The target was an RNA polymerase sigma-24 subunit of the ECF subfamily, from Alkaliphilus.

Target sequence: MEKQDDDLIRDLKLKDLNAYHKLIEYYGEKLLRLAYIIIGDYQLAEDALQESYINIYRHINHFNEKSSLLTWVTRITINNAKQALKKKNKRAWNPLYHSINESSNSPPLTYDIIQKEEYEKVNKTLMSLPIKYREALYLHYYEELKIKEIANILDIGESGVKSRLQRGRTMLEEMLRKELD

Starting binder sequence: MRSSRDFEDAIYRFIFRLTFALAALRARRNGGDPPDEALWEAMRQALREMPEFRDLSDEEAEEVIREVLRRLRR

A model of the two together, with the target as the first chain:
Amino acid sequence: MEKQDDDLIRDLKLKDLNAYHKLIEYYGEKLLRLAYIIIGDYQLAEDALQESYINIYRHINHFNEKSSLLTWVTRITINNAKQALKKKNKRAWNPLYHSINESSNSPPLTYDIIQKEEYEKVNKTLMSLPIKYREALYLHYYEELKIKEIANILDIGESGVKSRLQRGRTMLEEMLRKELD
Amino acid sequence: MRSSRDFEDAIYRFIFRLTFALAALRARRNGGDPPDEALWEAMRQALREMPEFRDLSDEEAEEVIREVLRRLRR
Repeated sequence: MEKQDDDLIRDLKLKDLNAYHKLIEYYGEKLLRLAYIIIGDYQLAEDALQESYINIYRHINHFNEKSSLLTWVTRITINNAKQALKKKNKRAWNPLYHSINESSNSPPLTYDIIQKEEYEKVNKTLMSLPIKYREALYLHYYEELKIKEIANILDIGESGVKSRLQRGRTMLEEMLRKELD
Repeated sequence: MRSSRDFEDAIYRFIFRLTFALAALRARRNGGDPPDEALWEAMRQALREMPEFRDLSDEEAEEVIREVLRRLRR
């Protein structure tokens, strides 16, 4: 994995298009799920991920490798997802903006339907948590990232990550207990 | 599983993944409550997706699931 990342980082910095296809192949599903956990809308999450790939392409030569490639691209994706959510809320009263999200330039319709159905399987209770708890729980328990990595990704202190995880666990347990009763 | 901390962390990873398994099960049944057998199979499948639990026997997997259910009830 680390050896695979080293080769991939080198090829991304050379702007090799095959490297970007490999990035999508290796990390695309993880990053899309993360974007969806933040946004709650499949099409907006897909759009945020596409913007993330553009940002990765533009800025890969500034990646100093003090963090892993996954940590770096995850941070970009979270930031883009939060920006996309912010724009969604700001433009809720403008009908013309909604037509952008209906673009037919997306992958084939069958692919869209299957992917949307998979993401709509996310537990409603989980989606009801405030974003700061959802993202922390997801990064730590689903993606298995260490506290220090999550702190870097979220740009908060390690104690803040631990606090979010502790509170998030309590909320998650309460909600699951009620759901299973 | 070497330490109690590692086991506790694995348990919370399972609990979190269980939210996805339950949502998928409900979606296949149009939101209706699943029968107990389907619920147990979904929990076993979620465990098998985790490296920590992939090699467990059916009996060991059931014990992990029972421990999680006890934890959620308290």

All structures and binding effects described here are computed predictions, and none were measured.

## Candidate 1

R17W/A23L, in the binder's first helix, was predicted to be harmful. Both substitutions added hydrophobic bulk, and R17W also removed a positive charge. Neither the starting design nor this candidate could be placed reliably on the target, so contacts could not explain the difference. The starting design remained the running best.

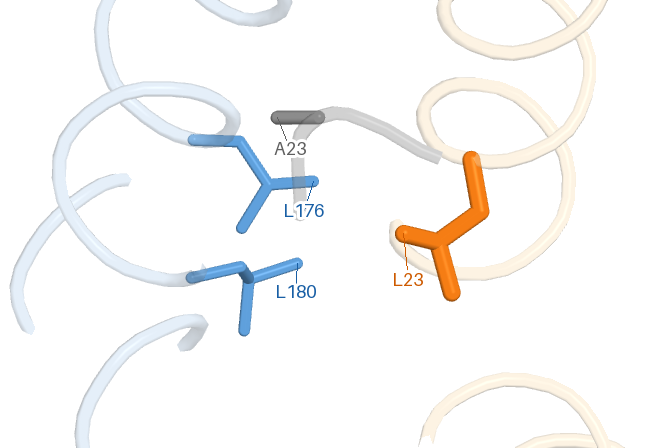
Binder substitution A23L near target L176 and L180, with the old binder laid onto the new pose; in the close-ups, old side chains are gray, new ones orange and target residues blue. Each close-up shows one of several predicted models, with close polar atoms joined by dashes; a bond that most other predictions lack is treated as absent in the text.

## Candidate 2

R71G/L72Y, in the binder's third helix, gave a poorer predicted binder. Glycine tends to weaken a helix, and tyrosine needs more room than leucine. Either could have mattered, but the binding mode was still uncertain and offered no way to tell. Neither substitution was kept.

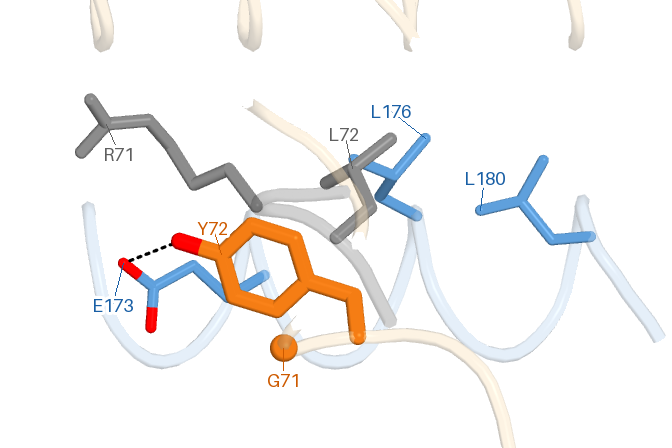
Binder substitutions R71G/L72Y, shown with target E173, L176 and L180.

## Candidate 3

Y12Q, in the first helix, was expected to reduce affinity. It exchanged a broad aromatic ring for a flexible polar side chain. The loss could be assigned to this position, although no particular contact could be blamed without a dependable model of the complex. Binder Y12 stayed.

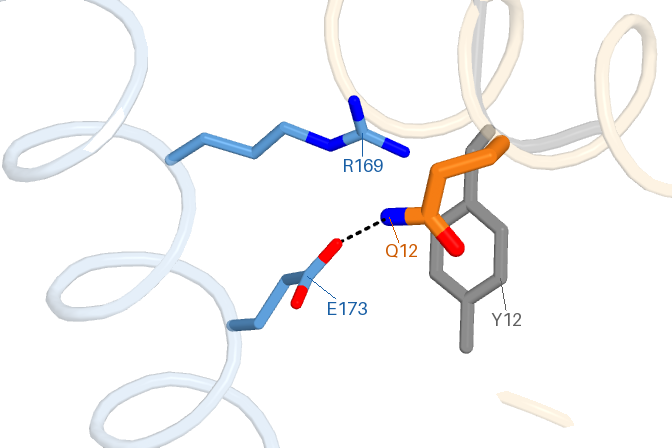
Binder substitution Y12Q near target R169 and E173, with the old binder laid onto the new pose.

## Candidate 4

T19I/F20I, at adjacent positions in the first helix, was predicted to be helpful. The binder now settled into a well-defined position. Its I19 lay against target T125, L172, M175 and L176, while its I20 met target V122.

Threonine and isoleucine both branch close to the backbone, but isoleucine has no hydroxyl to satisfy when buried, which plausibly suited this largely hydrophobic patch. At position 20, isoleucine may have fitted more easily than a rigid phenyl ring. Their separate contributions were unknown, and both entered the new running best.

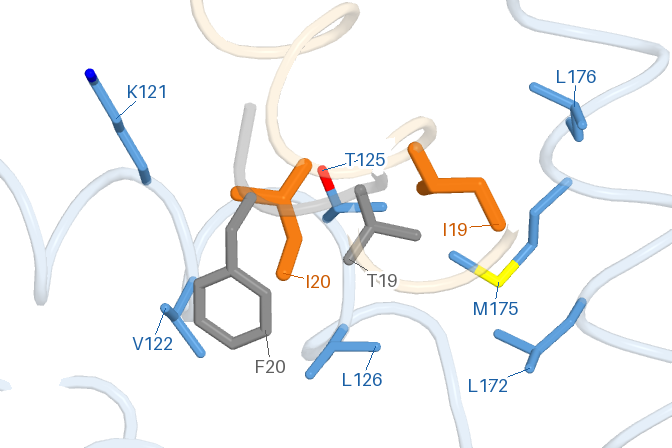
Binder substitutions T19I/F20I, shown with target V122, T125, L172, M175 and L176.

## Candidate 5

For A23R, one turn further along the first helix, the predicted effect was positive. Binder A23 had only grazed target T125 and E179. Arginine reached far enough to lie against target E179, form a salt bridge with it and donate a hydrogen bond to the backbone of target K124.

Elsewhere, binder I20 gained contact with target T125, while binder F16 lost contact with target L137 and Y138. The new polar interactions apparently outweighed those losses. A long, charged side chain can be useful at the edge of a hydrophobic patch when an opposite charge is within reach. A23R was carried forward.

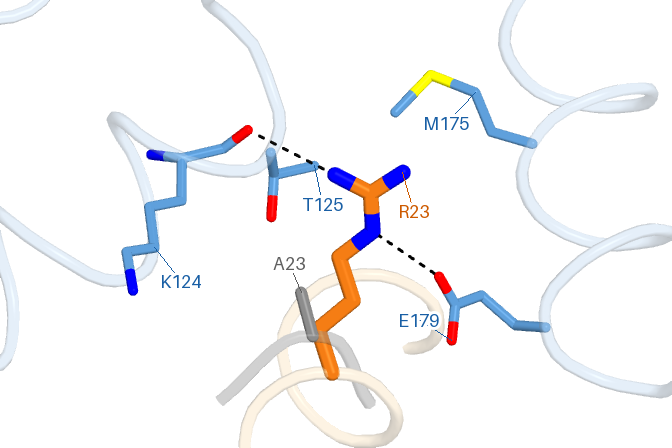
Binder substitution A23R, shown with target K124, T125 and E179.

## Candidate 6

E52D/V68R was computed to be strongly unfavorable. Binder E52, in a loop, had sat near the like-charged target E144, and aspartate shortened it without removing the charge. Binder V68, in the third helix, had made only glancing contact with target L176.

After the substitutions, the binder had no reliable placement. A long, charged arginine beside a hydrophobic surface was a plausible cause, though the loop change could not be excluded. The running best was unchanged.

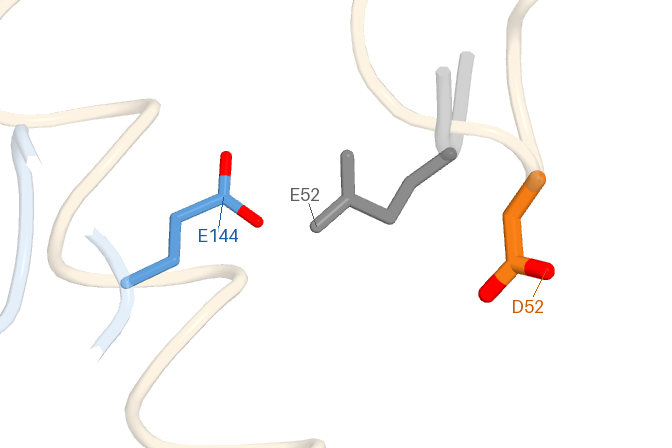
Binder substitution E52D near target E144, with the variant laid onto the earlier design's pose.

## Candidate 7

R13I/F16Y, both in the first helix, made a much poorer predicted binder. Binder R13 had rested against target Y141 and E144 and formed a salt bridge with the latter. Binder F16 had nestled among target L126, Y142 and L172.

The candidate lost its defined binding mode. Isoleucine could not replace the salt bridge, and tyrosine would have brought a hydroxyl into mostly nonpolar surroundings. Either change might account for the result, and both were discarded.

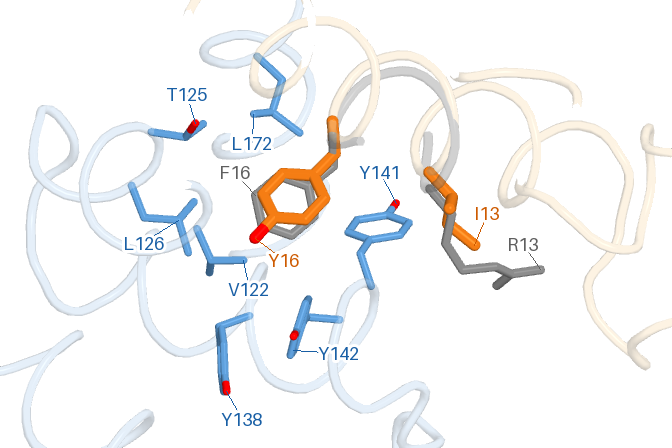
Binder substitutions R13I/F16Y, shown with target L126, Y141, Y142 and L172.

## Candidate 8

F16Y/I20S was expected to reduce affinity sharply. Binder I20 had covered target K121, V122 and T125, one helical turn from the contacts of binder F16 with target L126, Y142 and L172. With the substitutions, the complex could no longer be modelled with confidence.

Serine is too small and polar to supply the hydrophobic surface of isoleucine. F16Y had now appeared in two large predicted losses, which cast suspicion on its hydroxyl, but each time its partner substitution could have been responsible. The running best kept F16 and I20.

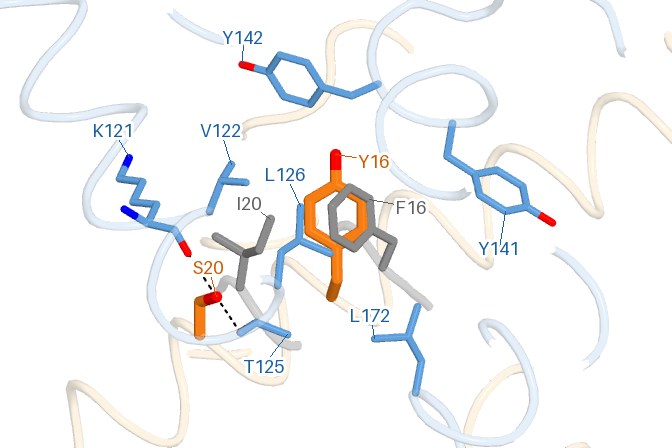
Binder substitutions F16Y/I20S, shown with target K121, V122, T125, L126, Y142 and L172.

## Candidate 9

A42T/L72A was computed to be favorable. Binder position 42, in the second helix, had no lasting contact with the target before or after. In the third helix, binder L72 had touched target E173 and L176, and its backbone had hydrogen-bonded to target R177. In this model, A72 lay against target L176 and R177, without that bond.

Binder L69 also gained contact with target L180. A smaller side chain at 72 may have let the third helix settle differently, although an indirect effect of T42 was possible too. The pair became part of the running best.

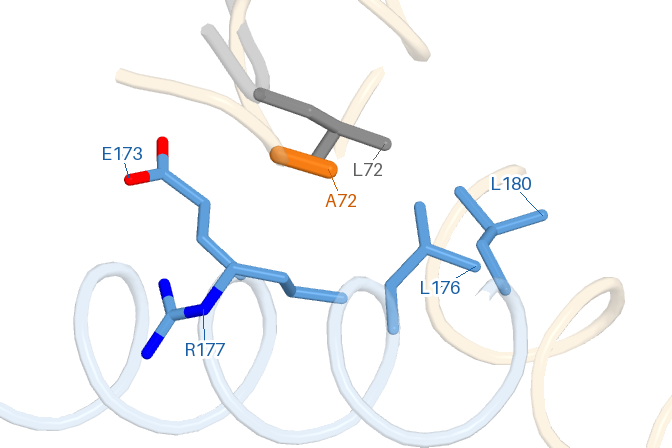
Binder substitution L72A, shown with target E173, L176, R177 and L180.

## Candidate 10

I15M/L18S/L25A/L69I was expected to enhance affinity. In the first helix, binder M15 preserved the contacts of isoleucine with target L172 and L176 and also reached target E173, perhaps because methionine is longer and more flexible. Binder S18 gave up the contact of leucine with target L176, and position 25 remained away from the interface.

In the third helix, binder I69 met target L180 as leucine had. Binder R13 also gained a hydrogen bond to the backbone of target Y141. No single substitution could take the credit, and all four were carried forward.

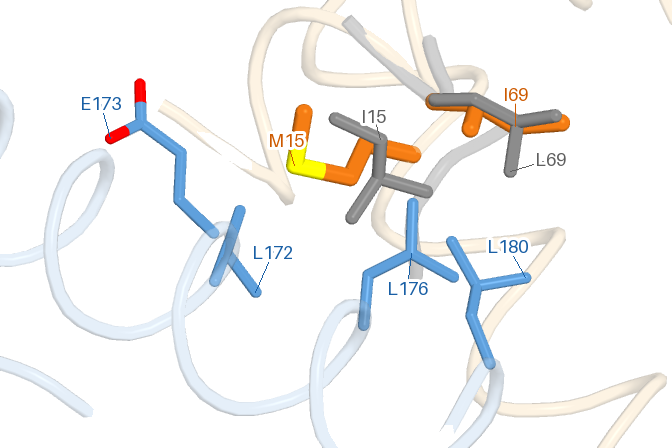
Binder substitutions I15M/L69I, shown with target L172, E173, L176 and L180.

## Candidate 11

The predicted effect of L39E/I69L was strongly negative. Binder L39, in the second helix, had brushed target E179 and L180, and binder I69 had rested on target L180. The candidate had no dependable position on the target.

Leucine at 69 had been compatible with a defined complex in candidate 9, so L39E was the likelier cause. Glutamate would have put a negative charge next to target E179 and a hydrophobic leucine. Even a position with little contact can matter if it brings like charges together. Neither substitution was retained.

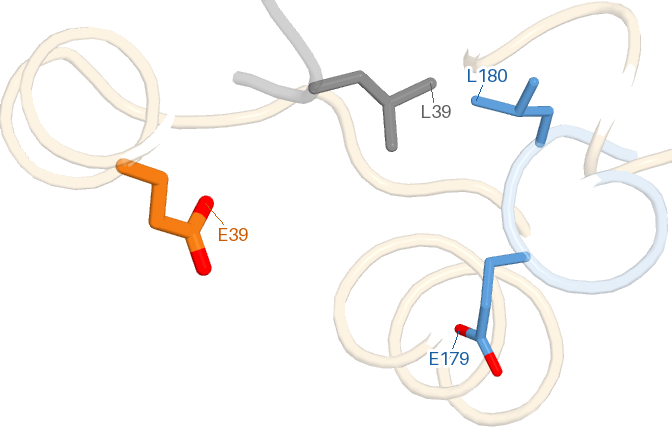
Binder substitution L39E near target E179 and L180, with the variant laid onto the earlier design's pose.

## Candidate 12

R71K, in the third helix, was predicted to be harmless, with no clear gain. Both side chains were positively charged, and both only skimmed target E173. Binder R13 lost its hydrogen bond to the backbone of target Y141, suggesting that this bond was not decisive by itself. The running best kept R71.

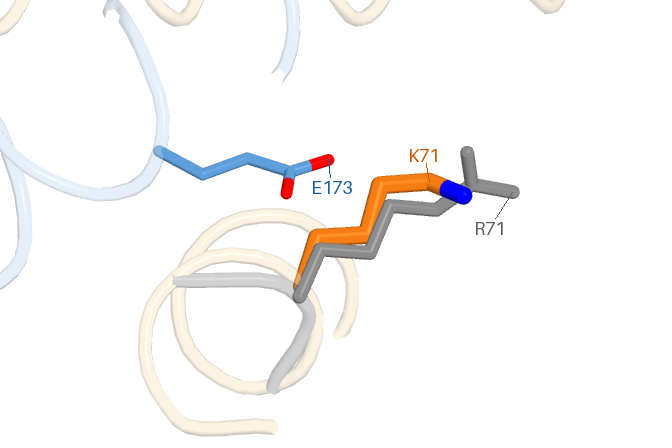
Binder substitution R71K, shown with target E173.

## Candidate 13

L22V/L39H was computed to be roughly neutral. In the first helix, binder V22 maintained the contact of leucine with target E179. In the second, binder H39 engaged the target more closely than leucine had, lying against target L180 and hydrogen-bonding to the backbone of target E179. Binder A72 also gained contact with target E173.

The added contacts brought no clear predicted benefit, so the running best stood. Still, the tolerance of histidine suggested that the trouble in candidate 11 was negative charge more than polarity.

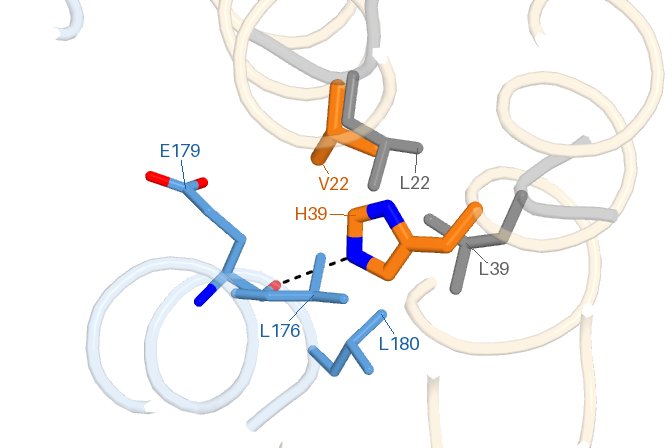
Binder substitutions L22V/L39H, shown with target L176, E179 and L180.

## Candidate 14

R17H/L39I gave a better predicted binder. In the first helix, binder H17 lay against target Y142, as arginine had. In the second, binder I39 stayed in marginal contact with target E179 and L180.

The contact changes came elsewhere. Binder F16 regained target L137 while leaving target T125, and binder R23 now touched target T125 and hydrogen-bonded to its backbone. The compact histidine ring may have allowed the first helix to sit a little differently, but the contacts did not show which substitution helped. Both joined the running best.

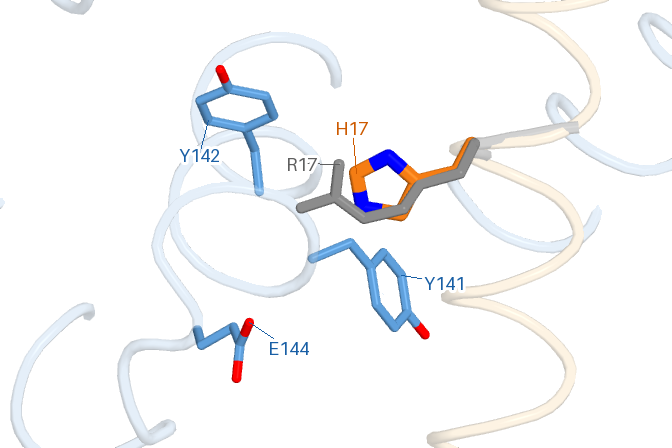
Binder substitution R17H, shown with target Y141, Y142 and E144.

## Candidate 15

V68Y/A72R, both in the third helix, was predicted to be very harmful. Binder V68 had lightly touched target L176. Binder A72 had by now come to lie against target E173, L176 and R177, with a backbone hydrogen bond to the last.

No reliable binding mode remained. Both replacements were much larger and may have crowded the interface, and arginine at 72 could also have been repelled by target R177. As in candidate 6, enlarging position 68 accompanied a large predicted loss, but its effect was not isolated. Both substitutions were dropped.

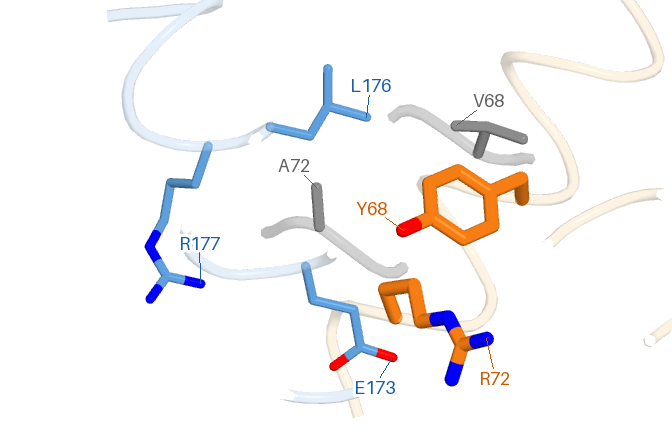
Binder substitutions V68Y/A72R near target E173, L176 and R177, with the variant laid onto the earlier design's pose.

## The overall best design

Candidate 14 was the overall best, a far better predicted binder than the starting design, with a confidently modelled interface. It carried I15M/R17H/L18S/T19I/F20I/A23R/L25A/L39I/A42T/L69I/L72A.

Final binder sequence: MRSSRDFEDAIYRFMFHSIIALRAARARRNGGDPPDEAIWETMRQALREMPEFRDLSDEEAEEVIREVIRRARR

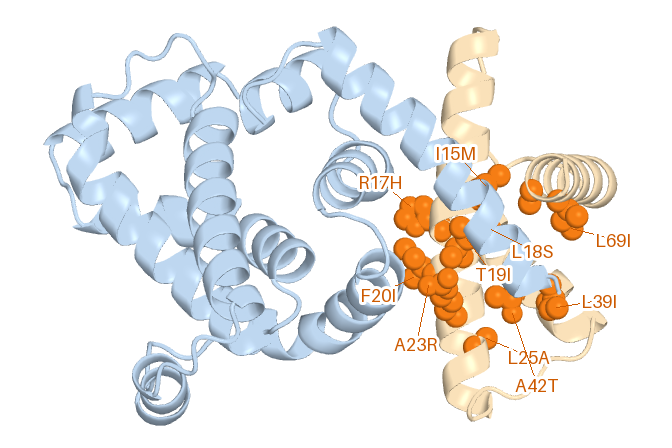
The final complex, with the target in pale blue, the binder in pale orange and side chains that differ from the start as orange spheres.

## What the target wants from a binder

The predictions favored a hydrophobic face on the binder's first helix, built from M15, F16, I19 and I20. Binder M15 and I19 shared target L172 and L176, F16 reached target L126, L137, Y141, Y142 and L172, and I20 covered target K121, V122 and T125. Binder rings flanked this face, with H17 against target Y142, and Y12 against target Y141 and R169 while hydrogen-bonding to target E173.

Around this center, the models favored complementary charges. Binder D9 paired with target R169, R13 with target E144, R23 and R26 with target E179, and R74 with target E173. Of these, only R23 had its predicted benefit shown by a single substitution. In the third helix, the preferred side chains were modest and nonpolar, with binder V68 near target L176, I69 on target L180 and A72 against target L176 and R177.

The predictions argued against a negative charge at binder position 39, polar groups at 16 or 20, loss of the arginine at 13, and very large side chains at 68 or 72. These warnings came from paired substitutions, so each was an inference about the likely cause.